# A minibinder against a bacterial acyltransferase

The target is an acyltransferase, or possibly one domain of it, from a gammaproteobacterium. Its site combines helical surface with adjoining loops, and it faces two helices of an 80-residue minibinder. All structures and binding effects here are computed, not measured.

Target sequence: MQSLEGLKLGVDAERVLVGSSAENRAAALALVSQGKRFLHIYSRDLDHAIYDNPPFVEAVRKLALYSRYSQIRILVRNSEKIVSRGHGLVALAQQLSSFIQIRKPAPDHDGYNEAFLVVDKMGVLHRKLSDRYEGEVSFHAPEQAAVLVKFFDEVWELSEPDPQLRRLHI

Starting binder: SHELQQQYNATLEEVKQIRIPIDDLDEEYERQRKARGGGGEKTPSEQEIEAQVAPLRAIVAVLIERMAILSAQMAALANQ

Computed backbone of the complex, before any changes:
């Protein structure tokens, strides 16, 4: 993987390929660390290998508290691993529930197998298959971000809070 | 514990209060930046806004770090 050092959100349109959990983890952290307003995460099970780590949780905390306009929305199709193992990002959402919302997609979207993270409607980390790590990251892909956010919002409108996440253990 | 949660909530409220003047100053900065067309050197007024925001953001950063420490302490107790 090429270095992500020096790539700036909203500026650098270069697409960088990722292929491992470690590369996805580094890309997600680099994007969110530059976020000031919006974070959208669409996932099957909120990938522990990518999102359940202290640096990422701290980057999300800072984004959530950056301004009164910050909005963080997370869609998780299957919470079984979260319930059985815990998850630091979900614990954060409980503590900051007015800033971070997690919902479960309606069954109508069971055929959608992609996973993505979008920061400030500009930075995109996108995998075409949620159970694999092959994907790409760009710090400035507003057209792709708009497509993904539009889809996210359509799923979000029909989604509900997941009752299995009501009593999380950290 | 109950005490750790109370400290966390108090710290979060403090962040929310300090964020208000930060947000107002950031909005004024953006209005000035757009008015000059976005390029070129910052004006003295824009530099003054940055000087006012910087110490407030430094305080918020300390408070957010405190929240992270409290969150880790609460997680450690839950795992006992």
């Amino acid at each position: 993987m090429q270095s992500l050092e020096g790539l700036k959100l909203g500026v650098d349109a270069e697409r960088v390929l990722v292929g491992s959990s470690a590369e996805n983890r580094a890309a997600a952290l680099a994007l969110v660390s530059q976020g000031k307003r919006f974070l959208h995460i669409y996932s099957r099970d909120l990938d522990h290998a990518i999102y359940d780590n202290p640096p990422f949780v701290e980057a999300v905390r800072k984004l959530a508290l950056y301004s009164r306009y910050s909005q963080i929305r997370i869609l998780v199709r299957n919470s079984e691993k979260i319930v059985s193992r815990g998850h630091g990002l979900v614990a954060l959402a409980q503590q900051l529930s007015s800033f971070i919302q997690i919902r479960k997609p309606a069954p109508d979207h069971d055929g959608y197998n992609e996973a993505f993270l979008v920061v400030d409607k500009m930075g995109v980390l996108h995998r075409k298959l949620s159970d694999r790590y092959e994907g790409e990251v760009s710090f400035h892909a507003p057209e792709q971000a708009a497509v993904l956010v539009k889809f996210f919002d359509e799923v979000w409108e029909l989604s509900e809070p997941d009752p299995q996440l009501r009593r999380l253990h950290i | 514990s109950h005490e750790l949660q109370q400290q966390y909530n108090a710290t979060l409220e403090e962040v929310k209060q300090i964020r208000i003047p930060i947000d107002d100053l950031d909005e004024e900065y953006e209005r000035q930046r757009k008015a000059r067309g976005g390029g070129g050197e910052k004006t003295p007024s824009e530099q003054e806004i940055e000087a006012q925001v910087a110490p407030l953001r430094a305080i918020v950063a300390v408070l957010i770090e405190r929240m992270a420490i409290l969150s880790a302490q609460m997680a450690a107790l839950a795992n006992q």

Each design makes substitutions in the best binder so far, called the parent.

## The loop around the target's Arg68

Could changing the binder's Arg19 to Lys and Arg57 to Ile cost it some grip? Yes, the predicted grip loosens greatly, and no reliable pose emerges. In the parent, both arginines touch the target's Tyr66 and hydrogen-bond to its backbone. Isoleucine's side chain cannot make such bonds, but neither substitution is tested alone.

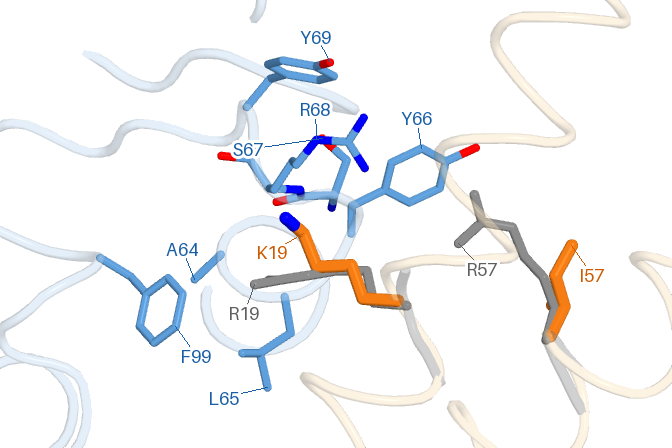
Arg19 to Lys and Arg57 to Ile, overlaid on the parent's pose near the target's Tyr66 and Ser67, with old side chains gray, new ones orange and target residues blue. Throughout, dashed lines are the polar contacts of just the one model drawn; the description keeps to bonds found in a majority of the models.

Does pairing Arg19 to Lys with Asp23 to Ile outperform the parent? No, it is predicted to underperform badly, again without a dependable pose. Isoleucine removes Asp23's salt bridge to the target's Arg68, a plausible cost, though Lys19 may also contribute.

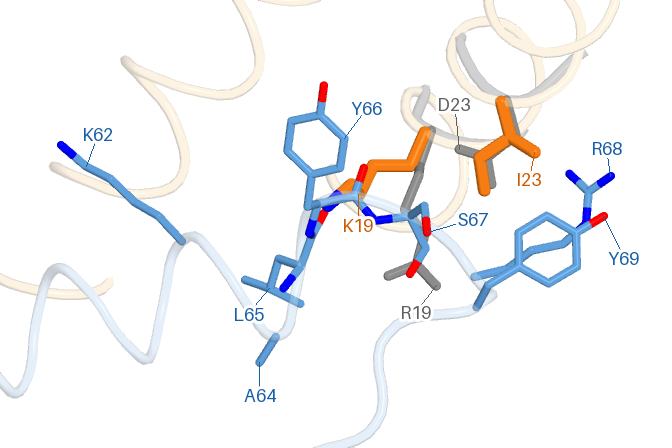
Arg19 to Lys and Asp23 to Ile, overlaid on the parent's pose beside the target's Ser67 and Arg68.

## The helical face and its margins

Is Ile64 to Tyr worth synthesizing for tighter binding? No, it is expected to bind far worse. Ile64 nestles against the target's Arg61, Lys62 and Leu65. The larger ring apparently does not fit: the binder shifts, Tyr64 meets the target's Val57 and Gly88 instead, and binder residues Lys16 and Arg19 lose contacts.

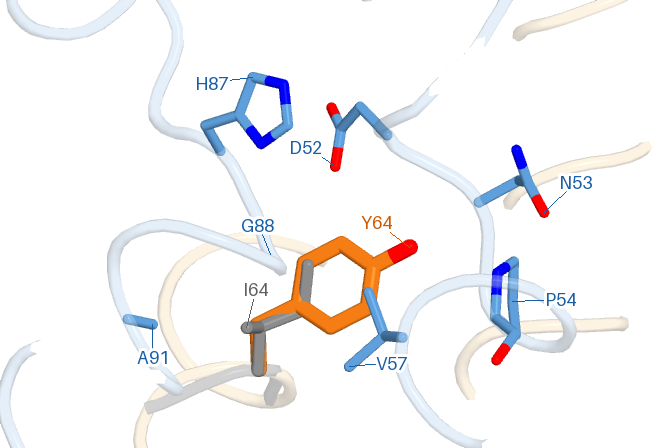
Ile64 to Tyr near the target's Val57 and Gly88, with the parent overlaid on the new pose.

Does Tyr8 to Met bind more tightly or more loosely? Neither; predicted binding is about the same. Methionine gives up the hydrogen bond to the target's Arg61 and only grazes Gln95, where tyrosine packed. New contacts elsewhere, including the binder's Met67 against Arg61, may compensate.

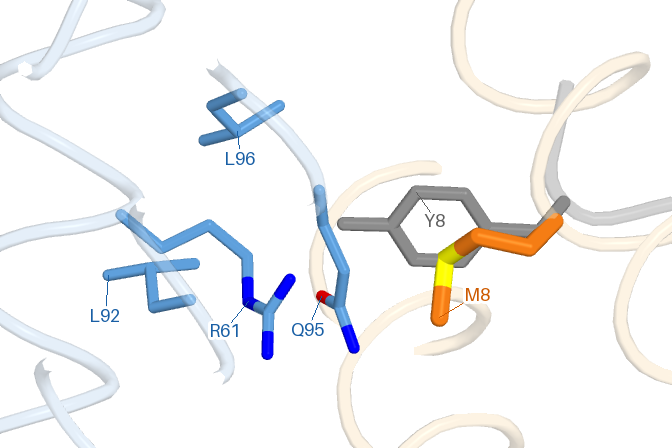
Tyr8 to Met beside the target's Arg61 and Gln95.

Were the binder to carry Ala68 to Tyr and Ala75 to Glu, how would it fare? Worse than the parent, by prediction. Before and after, position 68 merely brushes the target's Glu58 and Arg61, and position 75 its Ile170. The binder's Glu65 now sits near Glu58, so repulsion may contribute.

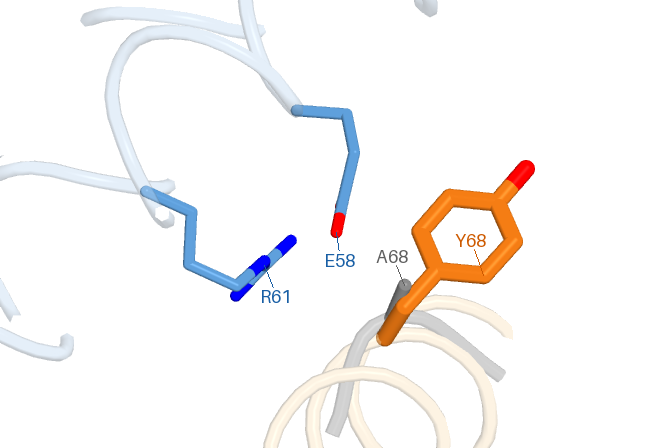
Ala68 to Tyr beside the target's Glu58 and Arg61.

Could Tyr8 to Phe with Met74 to Ile weaken the hold? No, the modelled hold stays much as before. Phenylalanine lacks the hydroxyl that bonded to the target's Arg61, but lies against Gln95 and Leu96, while position 74 remains peripheral. Again, that hydrogen bond looks dispensable.

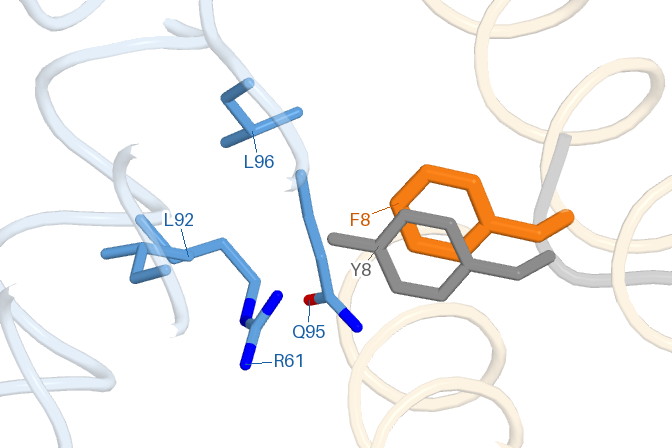
Tyr8 to Phe near the target's Arg61, Gln95 and Leu96.

Is it fair to say that Ile64 to Asp outperforms the parent? No, it falls far short in the prediction, with no trustworthy pose. The target's Arg61 and Lys62 might seem to invite an acid, but isoleucine probably uses their hydrocarbon stems, together with Leu65. Burying a carboxylate there would be costly.

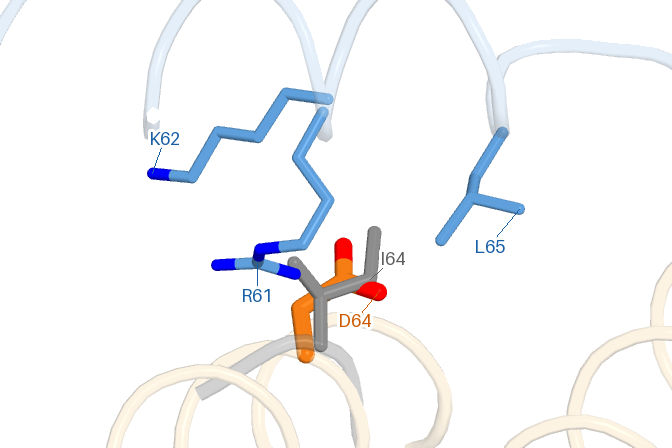
Ile64 to Asp beside the target's Arg61, Lys62 and Leu65.

Would Glu27 to Asp with Ser71 to Gly be worth making? Probably not; computed binding looks unchanged. The shorter acid keeps the salt bridge to the target's Arg68 and the hydrogen bond to Tyr69, but stops packing against that ring. Ser71 skimmed the target's Arg61, whereas Gly71 bonds to Gln95 through its backbone.

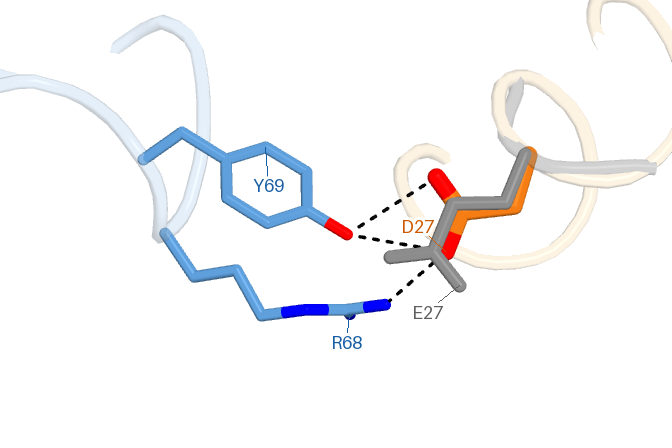
Glu27 to Asp beside the target's Arg68 and Tyr69.

Which way does Met67 to Lys move binding? Toward a far looser predicted hold, with no reliable pose. Methionine rests on the target's Leu65. Lysine is similarly long and flexible, so its charge is the likely problem on this nonpolar surface.

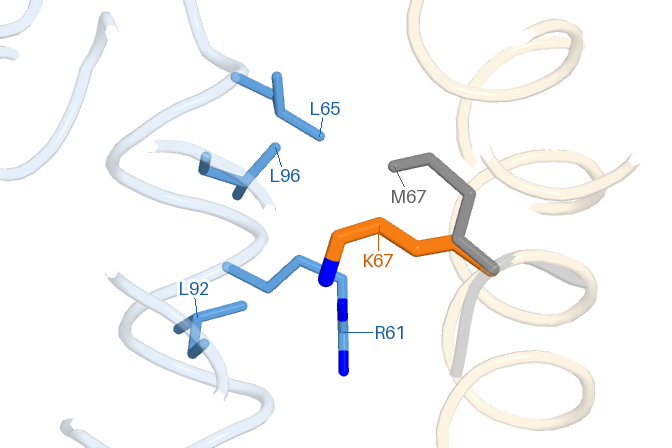
Met67 to Lys, overlaid on the parent's pose near the target's Leu65, Leu92 and Leu96.

How would the binder fare with Met74 to Arg? Likely on par with the parent, in the model. Methionine hardly reaches the target's Gln95, and arginine makes no lasting contact. Charge seems harmless at this margin. The starting binder remains the parent.

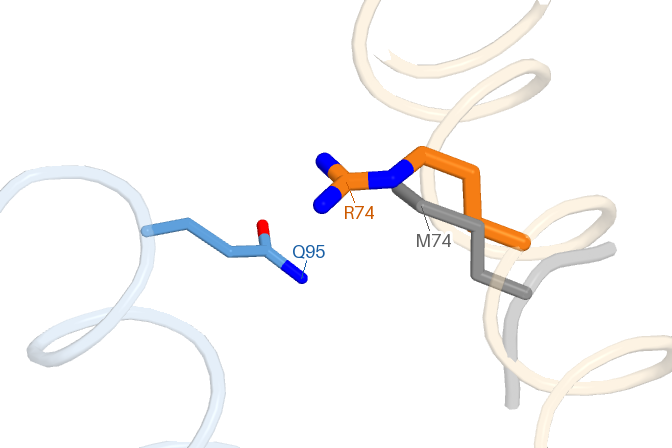
Met74 to Arg near the target's Gln95.

## The loop-facing stretch of the binder's first helix

Could Asp23 to Ser cost some grip? Yes, the computed grip loosens sharply. Serine still touches the target's Arg68 and hydrogen-bonds to its backbone, but the salt bridge and the packing on Ser67 disappear. This single substitution suggests that the negative charge matters.

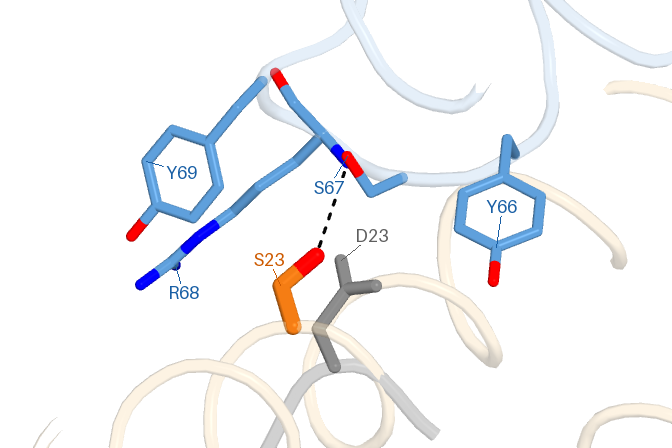
Asp23 to Ser beside the target's Ser67, Arg68 and Tyr69.

Does Asp26 to Glu with Tyr29 to Lys outperform the parent? Yes, it is predicted to, and both substitutions carry forward. Either acid at 26 only grazes the target's Tyr66, neither residue at 29 keeps a contact, and the binder's Arg19 stops packing against the target's Arg68. The contacts do not explain the gain, and neither substitution can be credited alone.

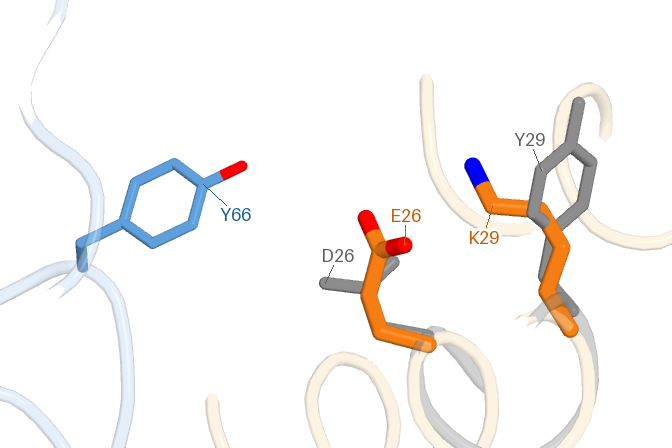
Asp26 to Glu and Tyr29 to Lys, with the target's Tyr66.

Is Arg19 to Tyr with Ile64 to Leu worth synthesizing? No, it is expected to bind far worse than the new parent, and its pose is uncertain. A rigid ring replaces the arginine lying against the target's Tyr66 and Ser67, while leucine alters the branching that fitted Arg61, Lys62 and Leu65. Either could be responsible.

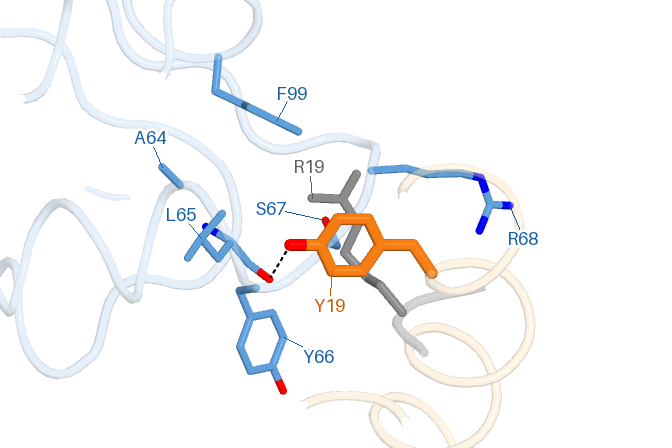
Arg19 to Tyr near the target's Tyr66, Ser67 and Arg68.

Does Arg19 to Ile bind more tightly or more loosely? More tightly, the model predicts, and this design becomes the parent. Isoleucine gives up the Tyr66 contact and the hydrogen bond to Ser67's backbone, and packs against the target's Ser67 and Arg68. The binder's Ile20 gains a backbone hydrogen bond to Arg68 and Asp23 reaches Tyr69, although Glu27 loses its salt bridge. A compact, uncharged side chain may let the helix settle better against this positive loop.

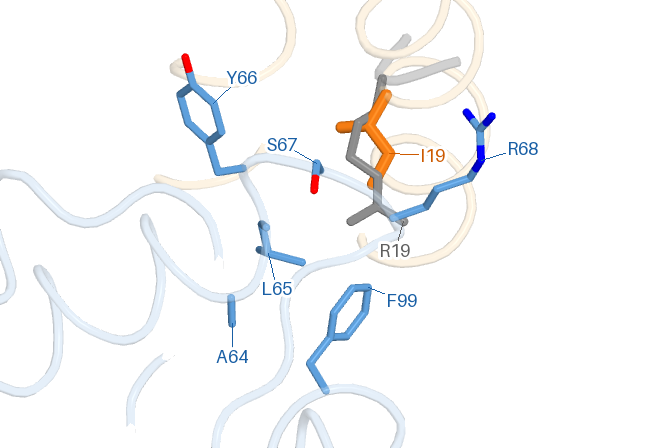
Arg19 to Ile beside the target's Ser67 and Arg68.

Were the binder to carry Glu26 to Asp and Glu27 to Arg, how would it fare? About as well, by prediction, so the parent stays. Position 26 still just brushes the target's Tyr66. Arg27 keeps a hydrogen bond to Tyr69 but loses the packing and brings like charge near Arg68, while the binder's Arg57 loses one bond to Tyr66. The contacts do not show why this is tolerated.

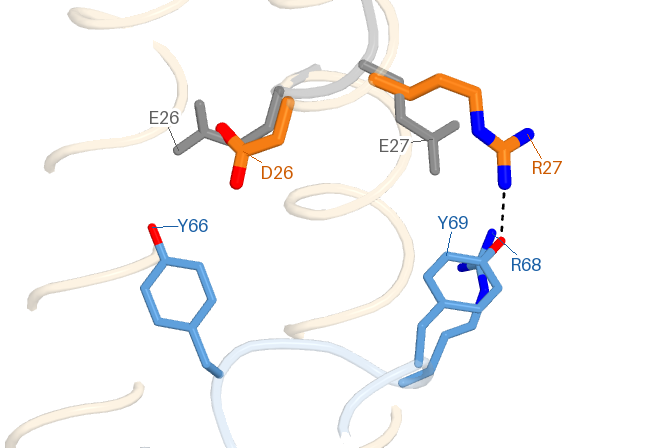
Glu27 to Arg and Glu26 to Asp near the target's Tyr66, Arg68 and Tyr69.

## What the target wants from a binder

The best design carries Arg19 to Ile, Asp26 to Glu and Tyr29 to Lys. It is predicted to bind far better than the start, with a confidently modelled interface.

Final binder: SHELQQQYNATLEEVKQIIIPIDDLEEEKERQRKARGGGGEKTPSEQEIEAQVAPLRAIVAVLIERMAILSAQMAALANQ

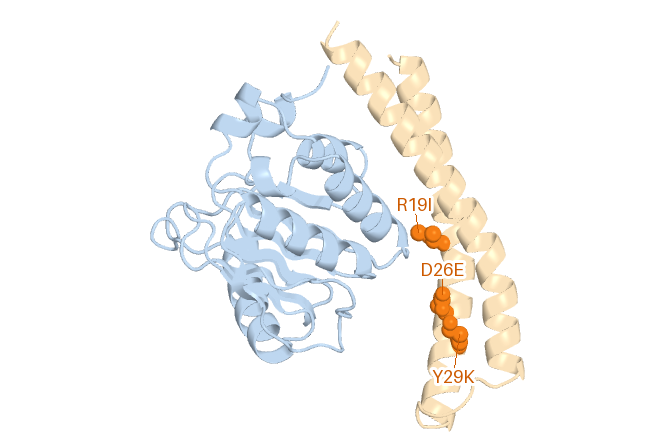
The final complex, with the target pale blue, the binder pale orange and the changed side chains as orange spheres.

At the target's loop, the predictions favor compact, nonpolar Ile19 against Ser67 and Arg68, and an acid at binder position 23 to pair with Arg68. Asp24 adds another salt bridge and Arg57 bonds to the target's Tyr66, though neither is tested alone. On the helical face, they favor nonpolar Ile64 and Met67 against the target's Leu65. Binder positions 8, 27, 71 and 74 appear more forgiving.

The predictions argue against removing the charge at 23, placing charge at 64 or 67, or putting a bulky ring at 64.